Biochemist: This site mixes exposed aromatic and aliphatic groups with charges and amides, so a binder must cover greasy patches without stranding polar ones. The target is a DUF433 domain-containing protein, and the binder a nanobody.

Target sequence: MKIQVKHPYITVKQGICGGRPVVKGTRIPVWAIIGYYKKLNYPIEEILKQLPELSPAQIYDAFSFYYDHQKEIEEEIELNSDEGHWKKQPLRDEN

Starting nanobody, our first reference: QVQLQESGGGLVQAGGSLRLSCAASAAPISTLSMGWYRQAPGKERAAAAAASSPGGSYAADSVKGRFTISRDNAKNTVYLQMNSLKPEDTAVYYCAALDRRGLFRLYWGQGTQVTVSS

A model of the two together, with the target as the first chain:
Amino acid sequence: MKIQVKHPYITVKQGICGGRPVVKGTRIPVWAIIGYYKKLNYPIEEILKQLPELSPAQIYDAFSFYYDHQKEIEEEIELNSDEGHWKKQPLRDEN
Amino acid sequence: QVQLQESGGGLVQAGGSLRLSCAASAAPISTLSMGWYRQAPGKERAAAAAASSPGGSYAADSVKGRFTISRDNAKNTVYLQMNSLKPEDTAVYYCAALDRRGLFRLYWGQGTQVTVSS
Repeated sequence: MKIQVKHPYITVKQGICGGRPVVKGTRIPVWAIIGYYKKLNYPIEEILKQLPELSPAQIYDAFSFYYDHQKEIEEEIELNSDEGHWKKQPLRDEN
Repeated sequence: QVQLQESGGGLVQAGGSLRLSCAASAAPISTLSMGWYRQAPGKERAAAAAASSPGGSYAADSVKGRFTISRDNAKNTVYLQMNSLKPEDTAVYYCAALDRRGLFRLYWGQGTQVTVSS
């Protein structure tokens, strides 16, 4: 038996959300999931309530993908933030 | 573009109550995940106080039992009811929203000052 250990719930396809990483079978981008945690400071259990169509496995796989691709995802968070009224808030530090 | 406007801040004595409002435009709040954040004097980052979504509500431990978040879809407005206020609750309070339509975007209001005197 062969086990795949990449990001089984994440896909990057041209024509879906401009080619950015999303949860397979949805239009939910990885950056939005991380944005809930890093920008909106939601605990993960509350993110599950915000995105009830996602399973815990999908949420945690998005975080795994994020840590493999941090710069790219953080750039997407910043591109999709409207911070013109006050200074850019730094992302939450997990450590 | 979604725009958020906070109001209802002001000066209040310790033990008092205040209700903040966040009026949203250009999108129904039923499509938004929304939260209240506060930045205390001298702090670099705003911290989450309370949040609301179709899936439920959240309150930070420091305000649990004292702050309540609610929605009025007819007025397209989210409220933060703040009771038993303490001087440590003094901060600029921001409303923030994640718009889940189409491309997902993060929006922030301009802030409203809350000052709690002893």

Structural biologist: Nothing here is measured in a lab; structures and outcomes alike are computed. Nanobody numbering is sequential, and every swap is in the nanobody.

Biochemist: Quick check on G55D with L106H: gain, loss, or wash?

Structural biologist: A large predicted loss. Gly55 in CDR2 only grazes target Lys49, but Leu106 in CDR3 packs against target Lys39, Leu40 and Ser81. Polar histidine may suit that patch poorly, though the mutant has no reliable pose to inspect.

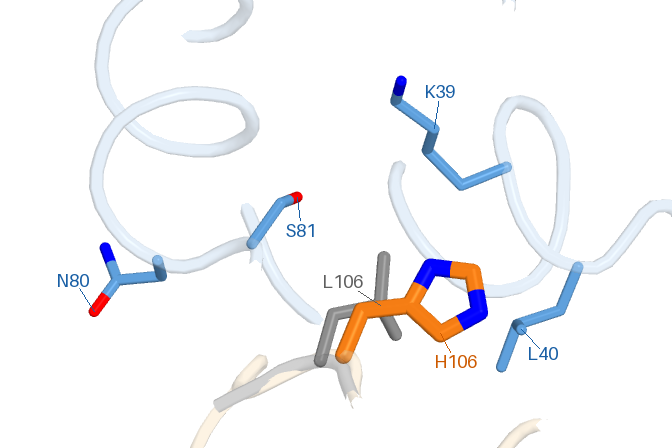
L106H overlaid on the reference pose near target Lys39 and Leu40, with the old side chain gray, the new orange and target residues blue. In every panel, a dashed line is a polar contact in that particular model; the text goes by what most predictions agree on, which may be fewer bonds.

Biochemist: Are L98W and R105T tolerated together?

Structural biologist: No, predicted affinity falls sharply. In CDR3, Leu98 lies against target Trp31, Tyr36 and Leu40, while Arg105 is peripheral. Tryptophan could be too bulky, but no convincing complex emerges.

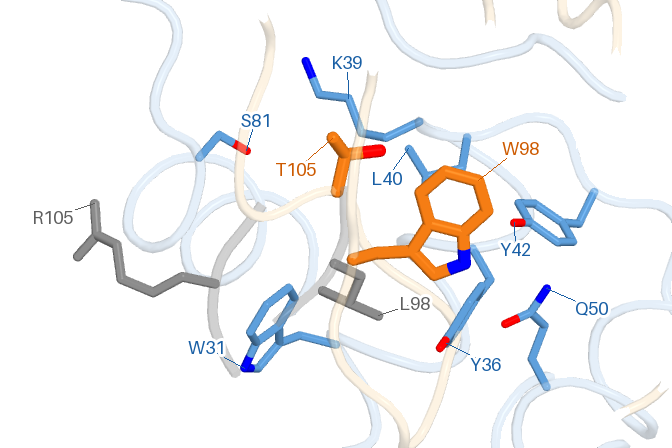
L98W and R105T overlaid on the reference pose near target Trp31, Tyr36 and Leu40.

Biochemist: Can A96R with L98R be regarded as beneficial?

Structural biologist: No, it is predicted to be highly detrimental, with no dependable pose. Ala96 in CDR3 skims target Leu40, so both arginines would bring charge toward a hydrophobic surface.

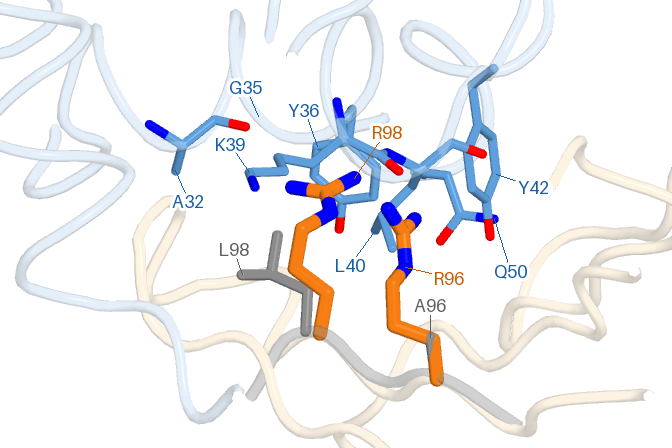
A96R and L98R overlaid on the reference pose near target Tyr36 and Leu40.

Biochemist: Categorise F104L: enhancing, reducing or neutral?

Structural biologist: Strongly affinity-reducing, as modelled. Phe104 in CDR3 covers target Ile28, Pro29, Trp31 and Ala32. This lone swap leaves the docking uncertain, suggesting that leucine cannot replace the ring's broad face.

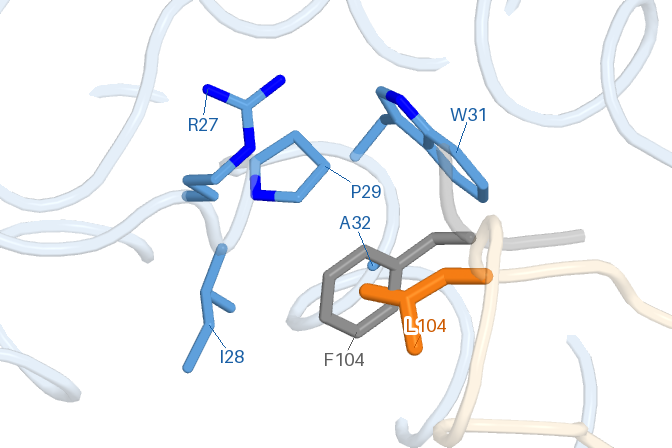
F104L beside target Ile28, Pro29, Trp31 and Ala32.

Biochemist: With A96W and Y107N, would binding get stronger?

Structural biologist: No, it is expected to weaken greatly. Tryptophan might crowd target Leu40, while asparagine removes a CDR3 ring resting on target Asp82. Without a trustworthy pose, either could be responsible.

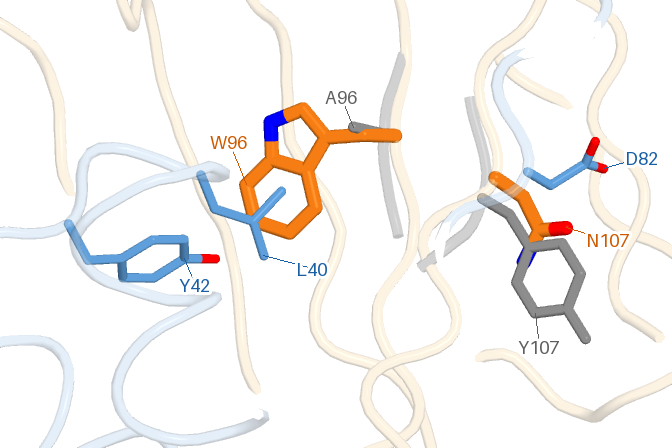
A96W and Y107N overlaid on the reference pose near target Leu40 and Asp82.

Biochemist: S33I with L106F: gain, loss, or wash?

Structural biologist: A heavy computed loss, with no settled pose. Ser33 in CDR1 hydrogen-bonds to target Tyr36 and Gln50, which isoleucine's side chain cannot do. Phenylalanine may also overfill Leu106's space.

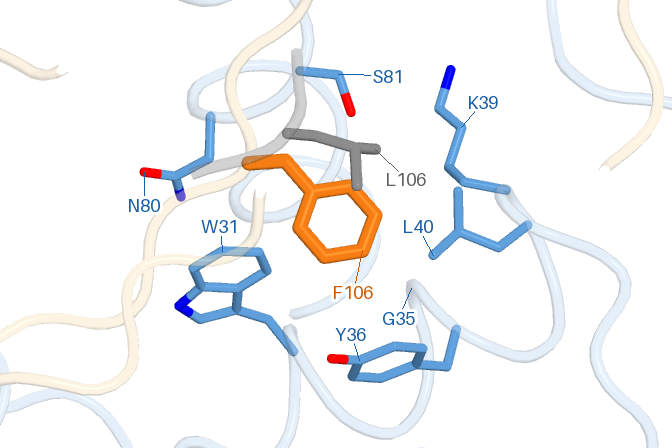
L106F beside target Trp31, Lys39 and Leu40.

Biochemist: Is S33V with L98Y tolerated?

Structural biologist: No, modelled affinity drops steeply and the placement is unreliable. Valine lacks serine's hydroxyl, and tyrosine puts a rigid ring where leucine meets target Tyr36. Either could hurt.

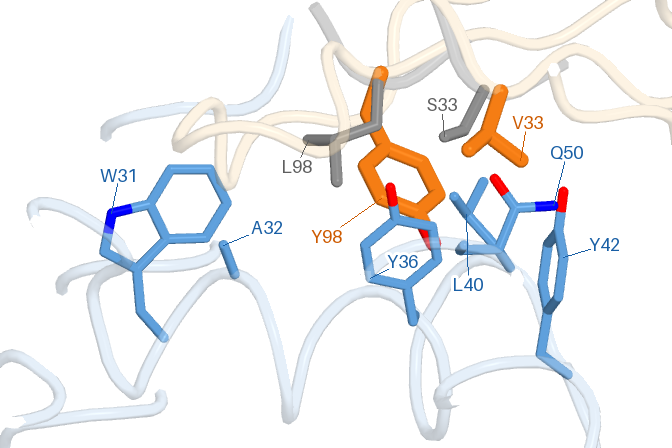
S33V and L98Y overlaid on the reference pose near target Tyr36 and Gln50.

Biochemist: Does R100Q help engage the target?

Structural biologist: No, it is very detrimental in the prediction. Arg100 in CDR3 hydrogen-bonds to the backbone of target Gln50 and forms a salt bridge with target Glu53. Shorter, neutral glutamine yields no credible pose, so reach or charge probably matters.

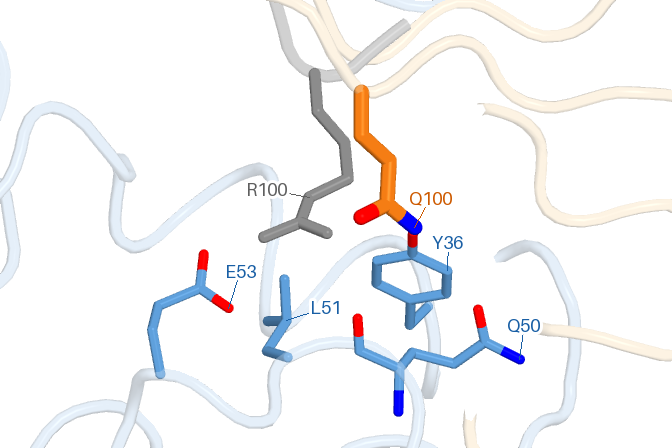
R100Q beside target Gln50 and Glu53.

Biochemist: How would you categorise L106I?

Structural biologist: Affinity-enhancing by prediction, so it becomes the reference. Isoleucine trades packing on target Leu40 for Trp31, keeping Lys39, Ser81 and the backbone hydrogen bonds to Asn80 and Asp82. Its branching near the backbone may suit that extended segment. In the framework, Trp108 gains a hydrogen bond to target Ser81, while Tyr37 loses hold of target Leu40.

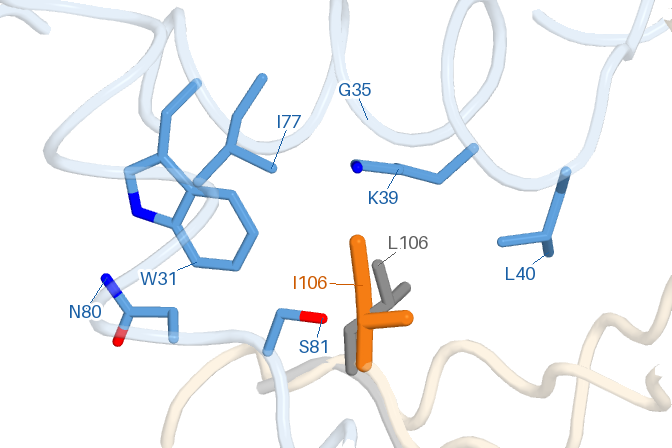
L106I beside target Trp31, Lys39, Leu40 and Ser81.

Biochemist: Would R100V with I106P strengthen binding?

Structural biologist: No, it is predicted to weaken drastically, leaving no clear pose. Valine cannot make Arg100's polar contacts, and proline lacks the amide hydrogen useful for backbone pairing along target Asn80 and Asp82.

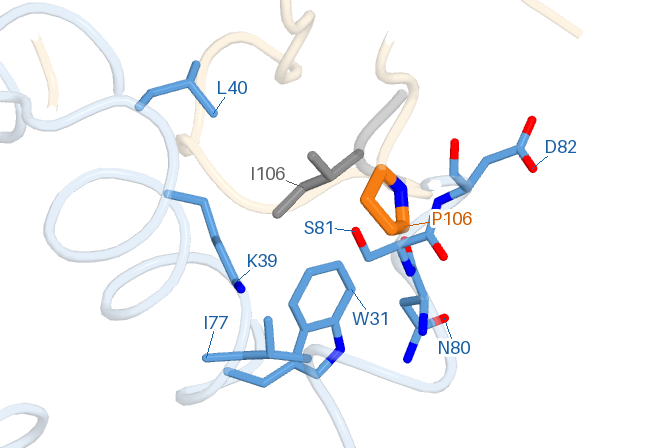
I106P overlaid on the reference pose near target Asn80 and Asp82.

Biochemist: L98F with R105N: gain, loss, or wash?

Structural biologist: A big predicted loss. Leu98 now packs on target Tyr36 and Leu40, and Arg105 on target Asn80. A ring at 98 may fit badly, but the docking is too uncertain to say.

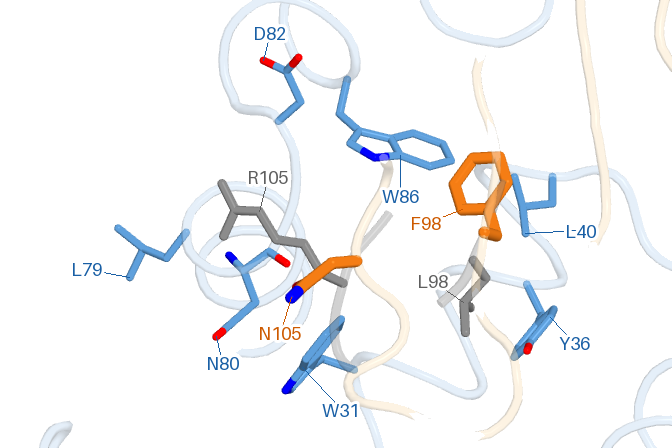
L98F and R105N near target Tyr36, Leu40 and Asn80.

Biochemist: Is L98M with R105H tolerated?

Structural biologist: Yes, computed affinity even improves, and both enter the reference. Met98 keeps target Tyr36 and Leu40 and adds Trp31, Ala32 and Gly35, plausibly because its flexible chain molds to the helix. His105 adds a hydrogen bond to the backbone of target Asn80. Binder Tyr37 regains target Leu40, although binder Ser52 loses a backbone bond to target Tyr42. Neither swap can take sole credit.

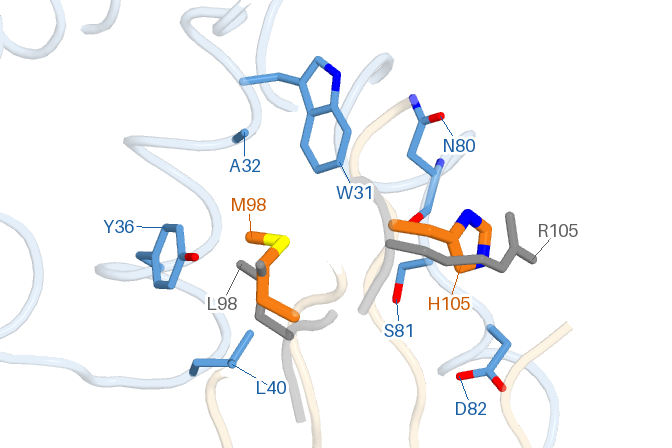
L98M and R105H near target Trp31, Ala32, Tyr36 and Asn80.

Biochemist: Is M98R with H105Y beneficial?

Structural biologist: No, it is modelled as severely detrimental, without a reliable pose. Arginine would put charge into methionine's nonpolar seat, and tyrosine may not reproduce histidine's bond to target Asn80.

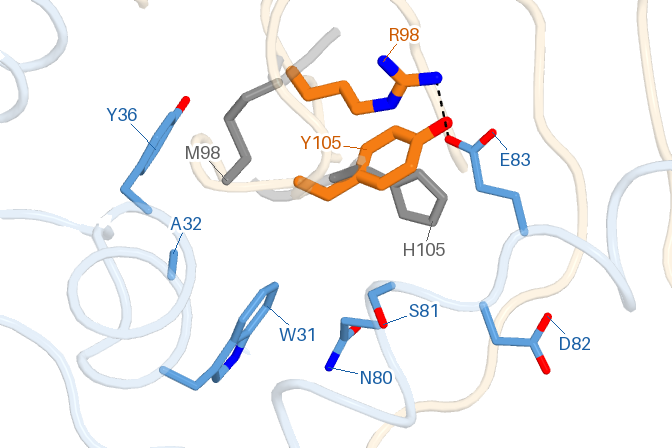
M98R and H105Y near target Trp31, Tyr36 and Asn80.

Biochemist: Where do you class S52I with R100S?

Structural biologist: Markedly affinity-reducing in the model, with the docking unresolved. Ser52 in CDR2 only brushes target Glu46 and Gln50, polar company for isoleucine. Serine at 100 presumably falls short of arginine's partners.

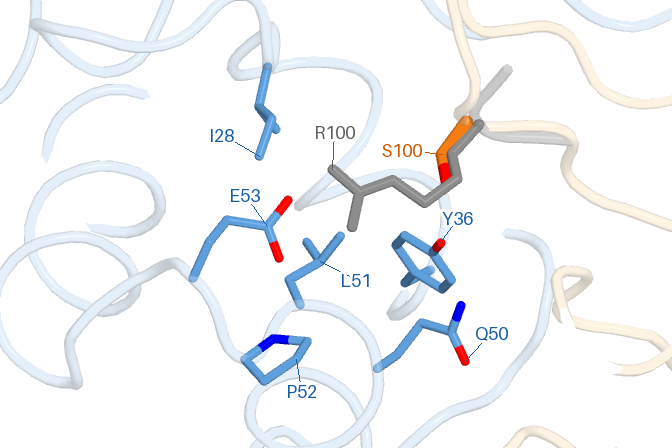
R100S beside target Gln50 and Glu53.

Biochemist: Would S33L with Y107A tighten binding?

Structural biologist: No, expected binding is far weaker, and no firm pose appears. Tyr107 now hardly meets target Asp82, so I suspect the loss of Ser33's hydrogen bonds more, though tyrosine could support its own loop.

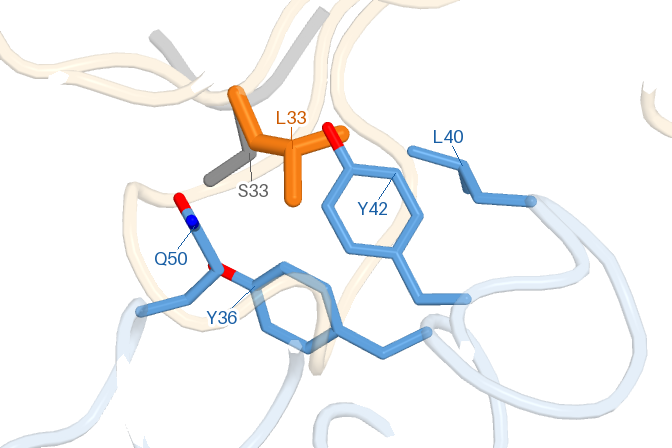
S33L overlaid on the reference pose near target Tyr36, Tyr42 and Gln50.

Biochemist: Y58F with Y107G: gain, loss, or wash?

Structural biologist: A major predicted loss. Tyr58 in CDR2 packs on target Pro43 and Glu46 and hydrogen-bonds to the Asn41 backbone. Phenylalanine drops the hydroxyl, and glycine may loosen CDR3, but no dependable pose confirms either idea.

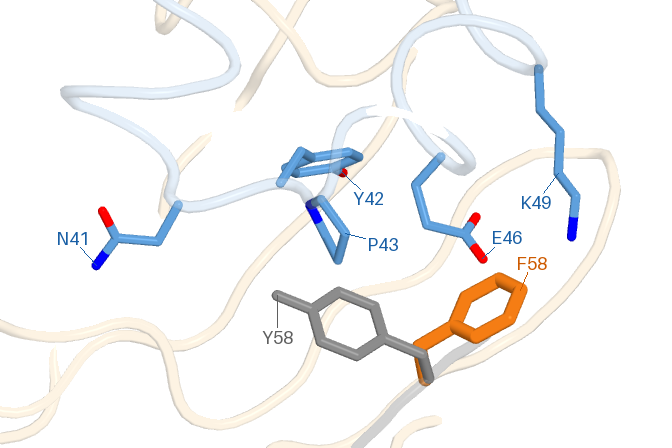
Y58F overlaid on the reference pose near target Asn41, Pro43 and Glu46.

Biochemist: Is A51E with R100G tolerated?

Structural biologist: No, predicted affinity is much lower. Glu51 in CDR2 keeps alanine's backbone bond to target Tyr42, whereas Gly100 gives up target Gln50 and Glu53 and merely grazes Tyr36. That points toward arginine's removal, without clearing glutamate.

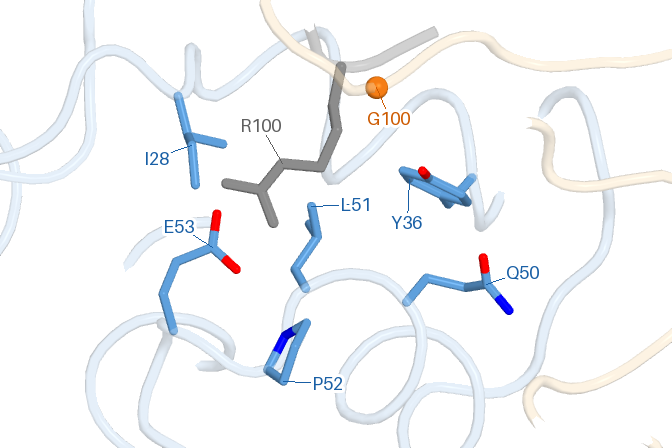
R100G near target Tyr36, Gln50 and Glu53.

Biochemist: Can A50I with L103F be called beneficial?

Structural biologist: Yes, it is predicted to be, and both join the reference. Ile50 in CDR2 packs on target Tyr42 as alanine does, perhaps more fully. Leu103 in CDR3 scarcely reaches target Cys17, and Phe103 makes no lasting contact. Framework Ala47 gains a backbone bond to target Asn41. The contacts don't settle which swap helps.

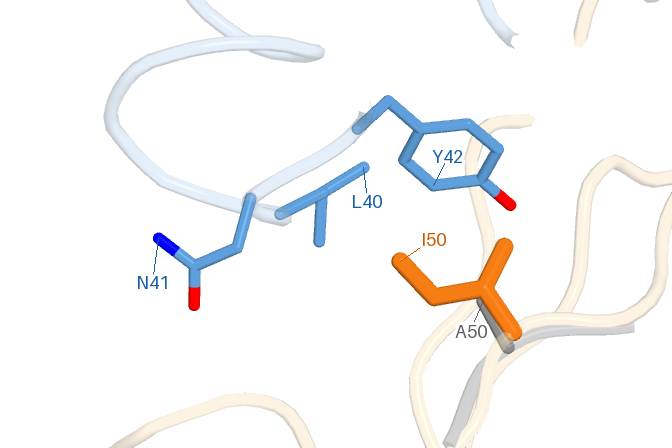
A50I beside target Leu40, Asn41 and Tyr42.

Biochemist: How would you categorise I106L?

Structural biologist: Strongly affinity-reducing, as computed. Leucine keeps the backbone pairing but exchanges target Trp31 for Lys39, and the pose shifts. Binder Ala47 and Ser52 lose target Asn41 and Glu46, respectively, and binder Arg45 approaches the like-charged target Lys39. New contacts from binder Ala51 and Ser53 apparently cannot compensate.

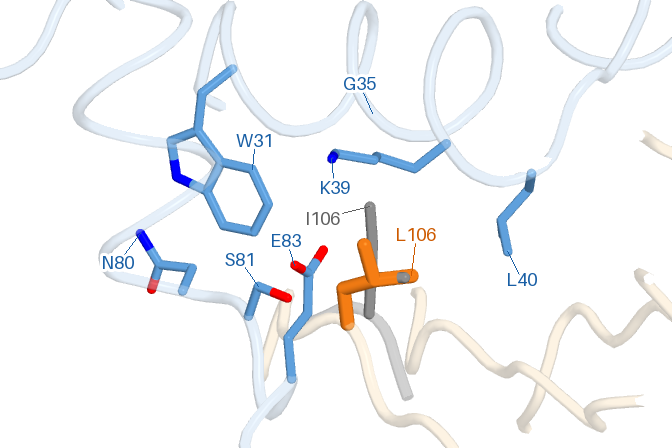
I106L beside target Trp31, Lys39 and Leu40.

Biochemist: Which design is best overall?

Structural biologist: The one carrying A50I, L98M, L103F, R105H and L106I. It is predicted to bind far better than the start, with a confidently modelled interface.

Final nanobody: QVQLQESGGGLVQAGGSLRLSCAASAAPISTLSMGWYRQAPGKERAAAAIASSPGGSYAADSVKGRFTISRDNAKNTVYLQMNSLKPEDTAVYYCAAMDRRGFFHIYWGQGTQVTVSS

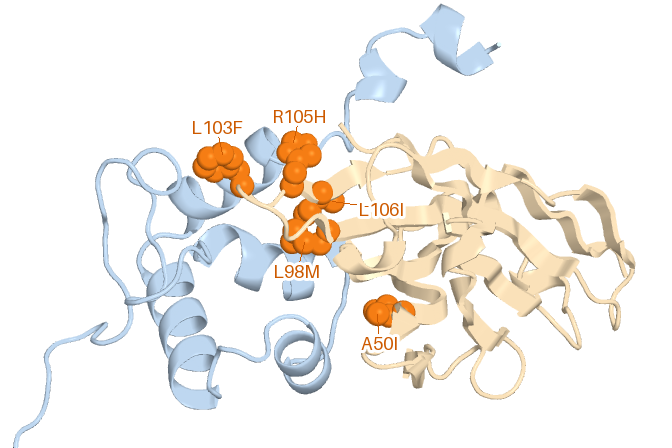
The final complex, target pale blue and binder pale orange, with side chains that differ from the start as orange spheres.

Biochemist: So what does this target want?

Structural biologist: The predictions favor closely fitted hydrophobes around target Trp31 and Leu40: aromatic Phe104, branched Ile106 with its backbone free to pair, and flexible Met98, which arrives alongside His105 and its bond to target Asn80. Ile50 covers target Tyr42, though its benefit cannot be separated from Phe103's.

Among polar positions, they favor long, positive Arg100, whose bond to the backbone of target Gln50 persists even though the final model lacks the Glu53 salt bridge. Ser33's small hydroxyl suits target Tyr36 and Gln50.

They argue against leucine at 104 or 106 and against shortening Arg100. Less certainly, since these only appear in paired swaps, they disfavor rings or charge at 98, bulk at 96, hydrophobes at 33 and replacing Tyr107.